The target, a CENP-V/GFA domain-containing protein from leotiomyceta (possibly one domain of it): MALTGSCMCGAIAYKSDSDAAITALCHCIDCQKWTGGAFTSNAVVAEDDFSVTKGSPKQYDVTGASGKINHHFFCGDCGSSLYTRLDVMPGKIIIKAGGLDNGKANLDNKINVEFYCRDRVSYLQAAEGAKQEHLFG

The starting design, an 87-residue minibinder: GNLSPAQKRKLRRRVRKFLKKNPHVRAKLEQAGKNNGMSPEEALEALFEYMEALADDADLSDADILVYVQVFMFMLIIMEEARKKAQ

This is the structural model for those sequences.
């Protein structure tokens, strides 16, 4: 079991049998609003390797830039952001890294890419070594 | 999407025109394909199939096309990284 995670209150837990294929920060306005922070931190895994092991997340759907749905999963009790599923990326689960256990929120100190860099708040710097994408790439 | 054959032909023409106008995007697409063992022609065909499966309309704006192309290239990068980790 490569990754495990949970919400702040512990009511919901999940796992991935594989490590993240890719790690990313997203600075878009929706990510800022959803986290109440400056960005989302993300570990992308295959949906076939992912399962919720405790509890049942709530879901909030948003129409994304392409007209396709972005499904946001969170804890209904404590509000923690857990993962997203994007209809434009079938077969992938995008874990919100802040919920990962055992220090894995650090993403092994490697960020492959940053998205929506035009929206990055001015007090943050680009992650070293990460590809910088103006929008989604 | 559930595009007709005529709509698929229109979508492909629109995407080709977009890539011609945006050579740095085309180069990124071709490189992402190459990193997965695809020729430029194979990468373009795969992009068409991806877009045809998801788009609801052949009359996409340049901004819409860019989103699809960028997500497709990201999917190729994910595939490449997954193969590396399986070794």
């Amino acid at each position: 079991m490569a990754l495990t995670g949970s919400c702040m209150c512990g009511a919901i837990a999940y796992k991935s049998d594989s490590d993240a294929a890719i790690t990313a920060l997203c600075h878009c306005i929706d990510c800022q609003k959803w986290t109440g922070g400056a960005f989302t931190s993300n570990a992308v895994v295959a949906e076939d390797d992912f399962s919720v092991t405790k509890g049942s997340p709530k879901q909030y759907d948003v129409t994304g830039a392409s007209g396709k749905i972005n499904h946001h999963f969170f804890c209904g009790d404590c509000g923690s952001s857990l993962y997203t599923r994007l209809d434009v990326m079938p077969g992938k689960i995008i874990i919100k890294a802040g919920g990962l256990d055992n220090g894995k929120a650090n993403l092994d100190n490697k960020i492959n890419v940053e998205f929506y860099c035009r929206d990055r708040v001015s007090y943050l710097q680009a992650a070293e070594g990460a590809k910088q994408e103006h929008l989604f790439g | 999407g559930n595009l007709s054959p005529a709509q698929k032909r229109k979508l492909r023409r629109r995407v080709r025109k977009f890539l011609k106008k945006n050579p740095h995007v085309r180069a990124k697409l071709e490189q992402a394909g190459k990193n997965n063992g695809m020729s430029p022609e194979e990468a373009l065909e795969a992009l068409f199939e991806y877009m045809e499966a998801l788009a609801d309309d052949a009359d996409l704006s340049d901004a819409d096309i860019l989103v699809y192309v960028q997500v497709f290239m990201f999917m190729l990068i994910i595939m490449e990284e997954a193969r590396k980790k399986a070794q």

The site spans strands and loops of the target. It includes hydrophobic Ile22, Val88, Met89, Phe115 and Phe136, a loop at Ala65 and Ser66, and charged Lys68 and Glu133. The binder meets it mainly with helix 4. All structures and outcomes here are computed predictions, untested by experiment. Each mutant is made from the running best, initially the starting design, and compared with it.

Q: Does I77M help or hurt?

A: It helps greatly in the prediction, and the mutant becomes the running best. On binder helix 4, Ile77 only grazes target Ile22 and Lys131, whereas Met77 packs against both and against Val113. The longer, unbranched side chain probably reaches a surface that isoleucine cannot.

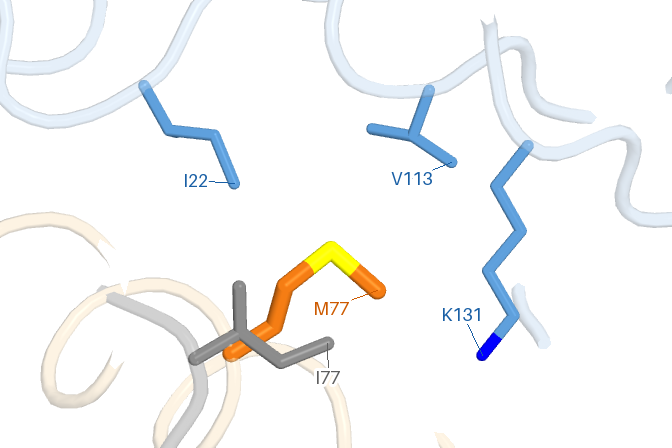
I77M, with the old side chain gray, the new one orange, and target Ile22, Val113 and Lys131 blue. In every panel, a dashed line is a polar contact in that particular model; a bond that most other predictions lack is treated as absent in the text.

Q: Does Q70D reduce the binder's predicted affinity for the target?

A: No, predicted affinity seems steady, so the running best stands. On helix 4, both Gln70 and Asp70 lie against target Phe136 and Gly137. Aspartate adds a hydrogen bond to the Gly137 backbone, but the cost of drawing a charge away from water may offset it.

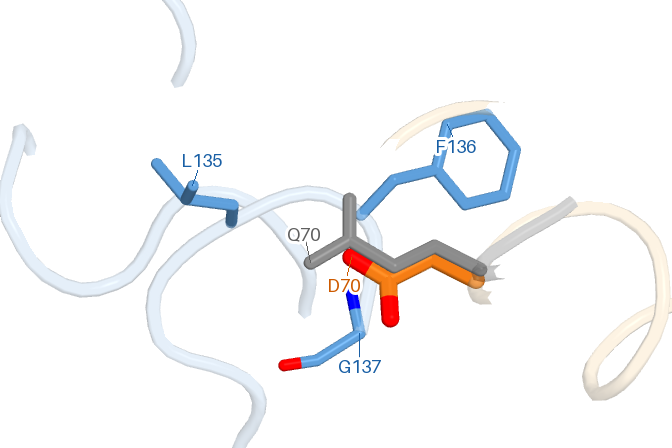
Q70D beside target Leu135, Phe136 and Gly137.

Q: Does the E81Q/K85E mutant lose predicted affinity?

A: Yes, it is predicted to lose affinity and is set aside. Binder position 81 rests on target Ile22 either way. Further along helix 4, Lys85 hydrogen-bonds to the backbone of target Ala20 and Ala21, while Glu85 hardly reaches Ala20. Glutamate cannot donate to backbone carbonyls, which may explain the loss, though either substitution could contribute.

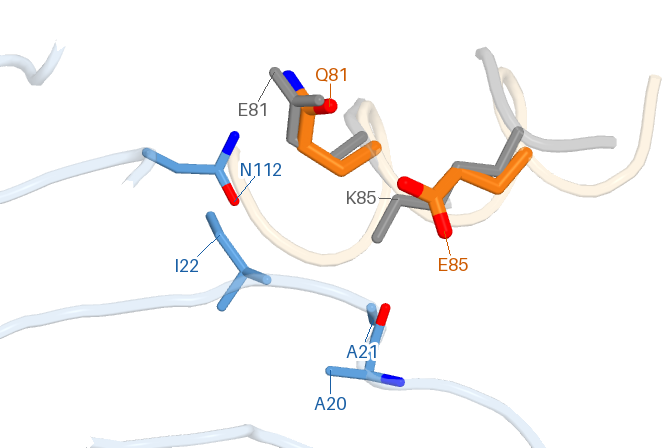
E81Q/K85E with target Ala20, Ala21, Ile22 and Asn112.

Q: What is the call on V71T: keep, cut or indifferent?

A: Indifferent; modelled binding is flat, and Val71 stays. This helix 4 valine sits against target Val88 and Phe136, and threonine holds both contacts while adding Met89. Their similar branched shapes probably let one stand in for the other.

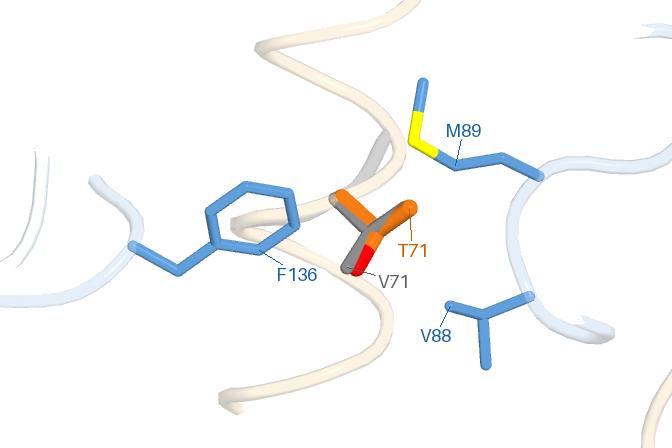
V71T against target Val88, Met89 and Phe136.

Q: Does M77F/E81Q help or hurt?

A: It hurts predicted binding and is dropped. Binder Phe77 retains methionine's contacts with target Ile22 and Val113 but trades Lys131 for Asn112. Binder Gln81, like the glutamate, rests on target Ile22. A rigid ring may fit less well than flexible methionine, but E81Q has now appeared in two poorer mutants and could share the blame.

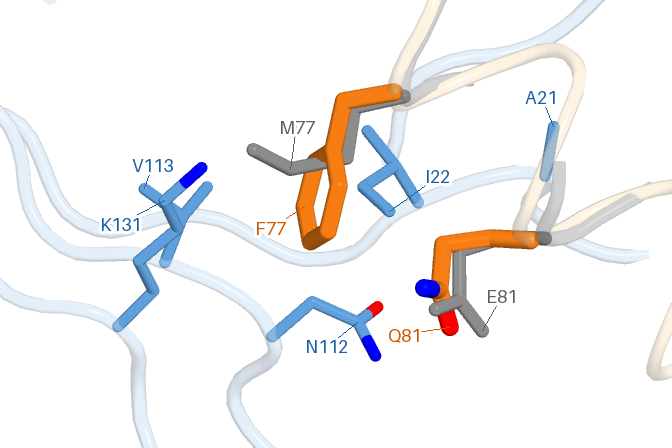
M77F/E81Q with target Ile22, Asn112, Val113 and Lys131.

Q: Does E81N reduce the binder's predicted affinity?

A: No, computed affinity holds about level, and Glu81 remains. The shorter asparagine gives up packing against target Ile22, merely brushing it, Ala21 and Asn112. Binder Leu54 also loses contact with target Pro90. Neither lost contact appears essential.

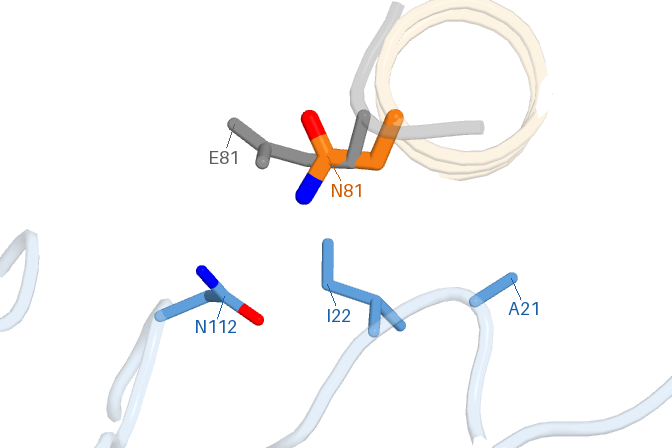
E81N near target Ala21, Ile22 and Asn112.

Q: Does the F74V/K85M mutant lose predicted affinity?

A: Yes, predicted affinity falls, and neither substitution is kept. In the middle of helix 4, Phe74 contacts target Ile22, Met89, Phe115 and Phe136; the smaller valine reaches only the two phenylalanines. Binder Met85 lies against target Asp19 and Ala20 but lacks lysine's hydrogen bonds to the backbone. Either loss could matter, and a new contact between binder Ile78 and target Lys92 does not make up for them.

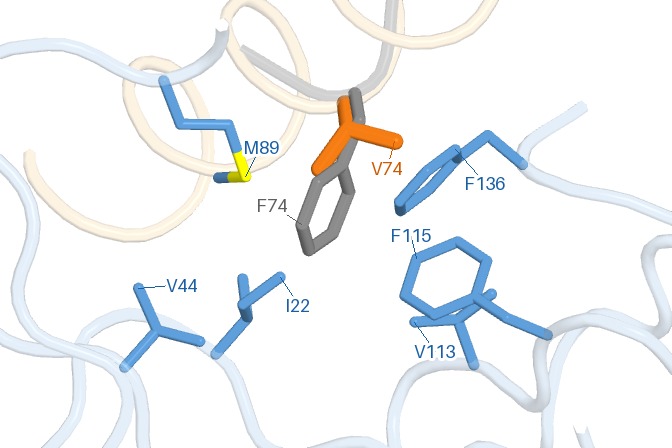
F74V among target Ile22, Met89, Phe115 and Phe136.

Q: Keep, cut or indifferent on D64A?

A: Keep; predicted binding improves, making this the running best. Early in helix 4, Asp64 scarcely meets target Ser66, while Ala64 settles against it. Alanine favors a helix and carries no charge, either of which may help here. Elsewhere, binder Val71 gains target Met89 and binder Phe74 gains target Val44, while binder Val67 and Met75 lose target Ala65 and Lys92, respectively.

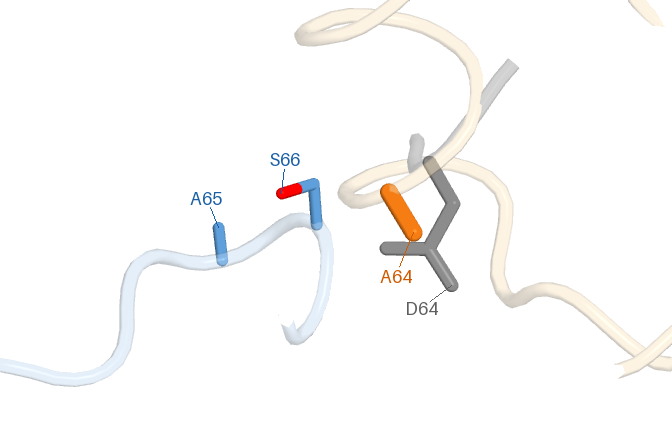
D64A beside target Ala65 and Ser66.

Q: Does Y50M/I78Y help or hurt?

A: It is predicted to hurt, so the running best is unchanged. On helix 3, Tyr50 hydrogen-bonds to the backbone of target Val88, whereas Met50 makes no lasting contact. On helix 4, Tyr78 keeps isoleucine's contacts with target Ile22 and Lys92, adding Ala21, Val44 and a hydrogen bond to the Ala46 backbone. Binder Val67 and Lys85 also gain contacts, but binder Phe74 loses target Phe136. The missing Tyr50 bond or crowding by the new ring may outweigh the additions.

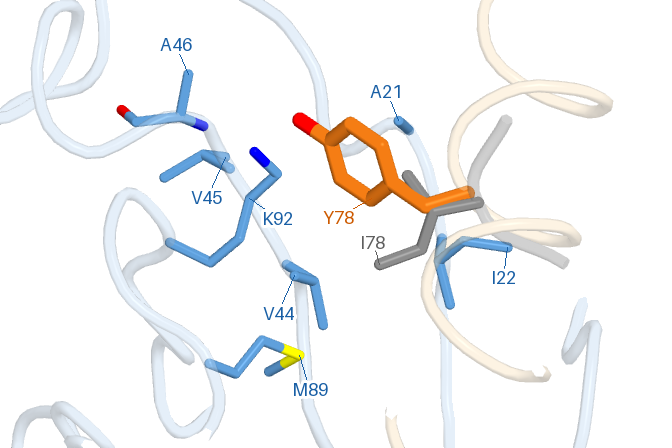
I78Y with target Ala21, Ile22, Val44, Ala46 and Lys92.

Q: Does V71T reduce predicted affinity now that the binder carries Ala64?

A: No, predicted affinity again seems steady, and valine stays. Binder Thr71 keeps target Val88 and Met89 but loses Phe136. Meanwhile, binder Leu66 picks up target Leu135 and binder Phe74 picks up target Val113, shifts that may balance the loss.

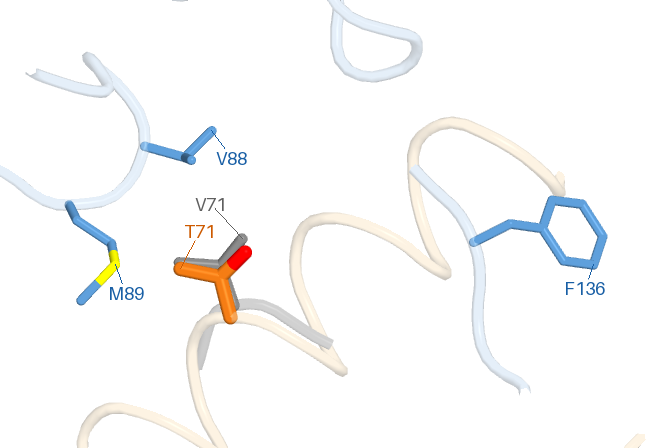
V71T beside target Val88, Met89 and Phe136.

Q: Does the E80D mutant lose predicted affinity?

A: No, modelled affinity is preserved, with no change to the running best. Glu80 on helix 4 only skims target Lys131, and the shorter Asp80 has no stable partner on the target. That marginal contact seems to contribute little despite the opposite charges.

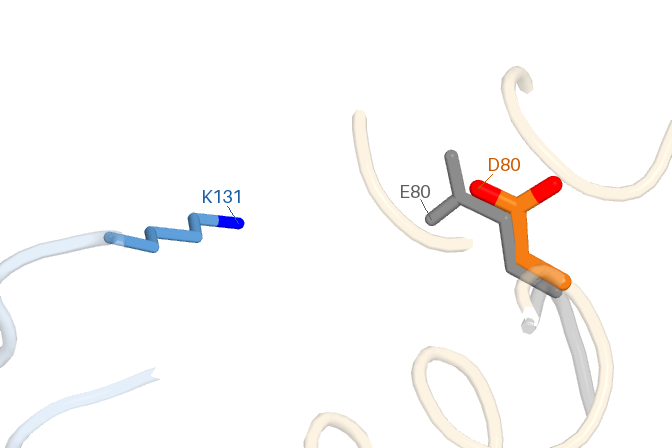
E80D near target Lys131.

Q: What is the call on V67E/Q70H: keep, cut or indifferent?

A: Keep; computed binding improves, and the pair joins the running best. On helix 4, Val67 simply rests against target Ser66. Glu67 instead lies along target Gly64 and Ala65, hydrogen-bonding to the backbone of Ala65 and Ser66 and to the Ser66 side chain. A carboxylate plausibly suits this loop's amide and hydroxyl groups. Binder His70 adds target Leu135 to glutamine's contacts with Phe136 and Gly137, so this mutant alone cannot assign the credit.

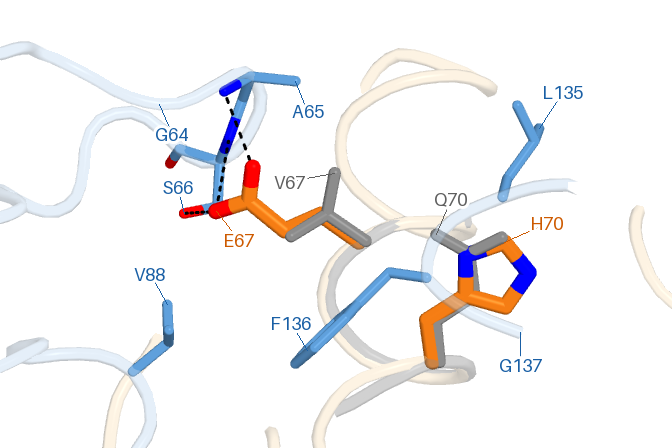
V67E/Q70H with target Gly64, Ala65, Ser66, Leu135, Phe136 and Gly137.

Q: Does A63E/E81L help or hurt?

A: Neither, by the prediction, and the pair is not carried forward. Position 63, early in helix 4, only grazes target Ala65 with either side chain. Binder Glu81 now just brushes target Ala21, Lys110 and Asn112, whereas Leu81 packs against Ile22 and Asn112. Binder Glu67 and Tyr68 gain packing too, but Lys85 loses its hydrogen bond to target Ala21. The gains and the loss may cancel.

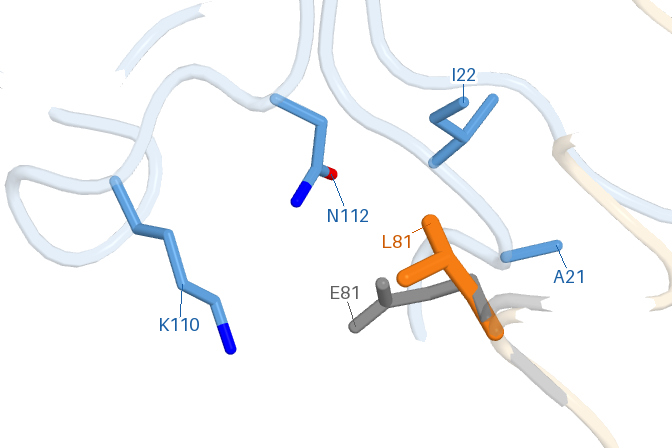
E81L near target Ala21, Ile22, Lys110 and Asn112.

Q: Does A63I/F74Q reduce the binder's predicted affinity?

A: Yes, predicted affinity drops sharply, and the mutant is discarded. Binder Ile63 makes firmer contact with target Ala65 than alanine does. However, where Phe74 spans target Ile22, Val44, Met89, Phe115 and Phe136, Gln74 retains only Phe115. Binder His70, Val71 and Lys85 also lose contacts. A polar amide in this hydrophobic patch is the likelier cause, although it is not tested alone.

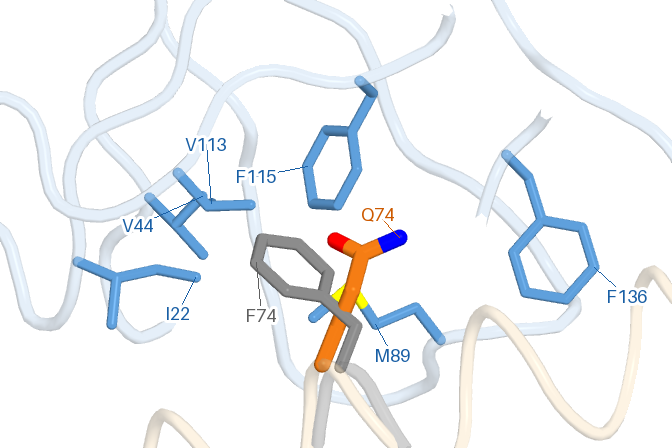
F74Q among target Ile22, Val44, Met89, Phe115 and Phe136.

Q: Does the K21E/H70Q mutant lose predicted affinity?

A: No, affinity is expected to hold, and the running best stands. Binder position 21, on helix 1, has no consistent target contact in either form. Returning binder His70 to glutamine gives up target Leu135 and Gly137 while keeping Phe136. This suggests that Glu67 supplies most of the earlier V67E/Q70H gain.

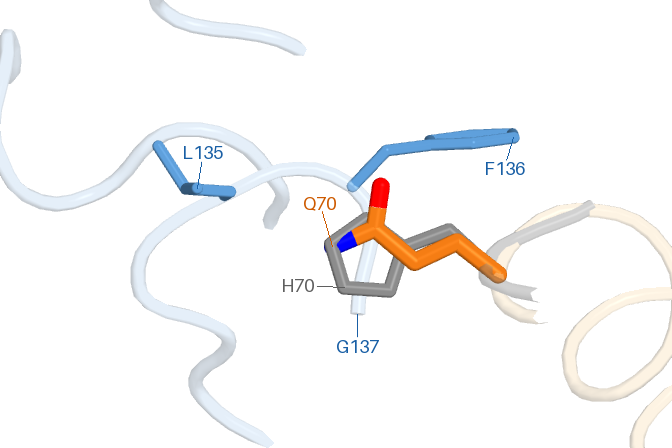
H70Q beside target Leu135, Phe136 and Gly137.

Q: Keep, cut or indifferent on K85R?

A: Indifferent; predicted binding is flat, so Lys85 stays. Near the end of helix 4, arginine hydrogen-bonds to the backbone of target Ala20 and Ala21 just as lysine does. Either long, positively charged donor seems to serve.

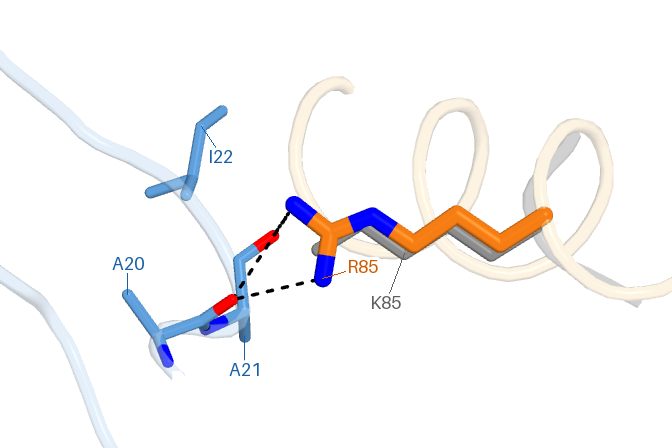
K85R with target Ala20, Ala21 and Ile22.

Q: Does K28R/F74Y help or hurt?

A: It hurts predicted binding badly and is not kept. On helix 2, Arg28 preserves lysine's salt bridge with target Glu133 but loses its hydrogen bond to the Gly137 backbone. Binder Tyr74 holds only target Phe115, giving up Ile22, Val44, Met89 and Phe136. Binder His70 and Lys85 lose contacts as well, while Ile78 gains target Lys92. The hydrophobic patch may have no room or partner for tyrosine's hydroxyl, though K28R could also contribute.

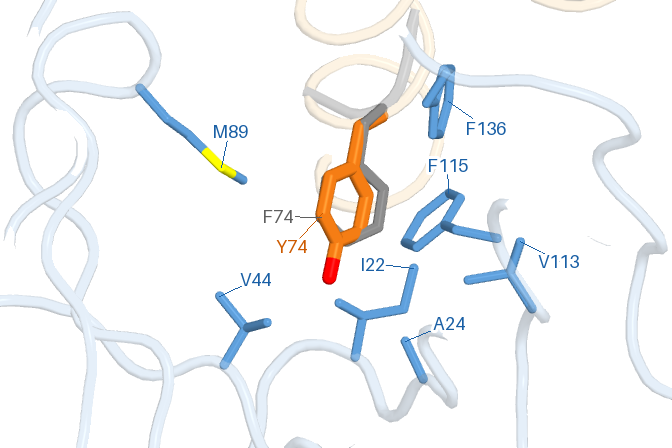
F74Y among target Ile22, Ala24, Val44, Met89, Phe115 and Phe136.

The best design overall carries D64A/V67E/Q70H/I77M. It is predicted to be far better than the start, and its interface is modelled with confidence.

Its sequence: GNLSPAQKRKLRRRVRKFLKKNPHVRAKLEQAGKNNGMSPEEALEALFEYMEALADDADLSDAAILEYVHVFMFMLMIMEEARKKAQ

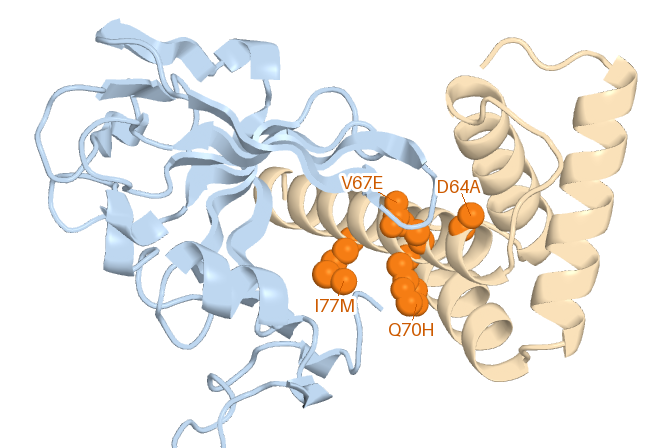
The final complex, with the target pale blue, the binder pale orange, and the side chains changed by D64A/V67E/Q70H/I77M as orange spheres.

Q: What does this target want from a binder?

A: The predictions favor a helix with a hydrophobic middle and hydrogen bonds toward both ends. At its center, binder Phe74 covers target Ile22, Val44, Met89, Phe115 and Phe136, and a flexible Met77 reaches target Ile22, Val113 and Lys131. Valine or threonine serves at binder position 71. At one end, a small Ala64 and a hydrogen-bond-accepting Glu67 suit the target loop around Ser66. At the other, lysine or arginine at binder position 85 engages the backbone of target Ala20 and Ala21.

Beyond that helix, the best design retains salt bridges from binder Lys28 and Asp56 to target Glu133 and Lys68, respectively, and the bond from binder Tyr50 to target Val88, though none is tested alone. Binder positions 70 and 80 tolerate the substitutions tried, and 81 accepts asparagine or leucine.

Above all, the predictions argue against a smaller or more polar residue at binder position 74. They also disfavor mutants with aromatic rings at 77 or 78, glutamine at 81, or no side-chain hydrogen-bond donor at 50 or 85. Each of these cautions rests on paired substitutions, so the share due to any one position remains an inference.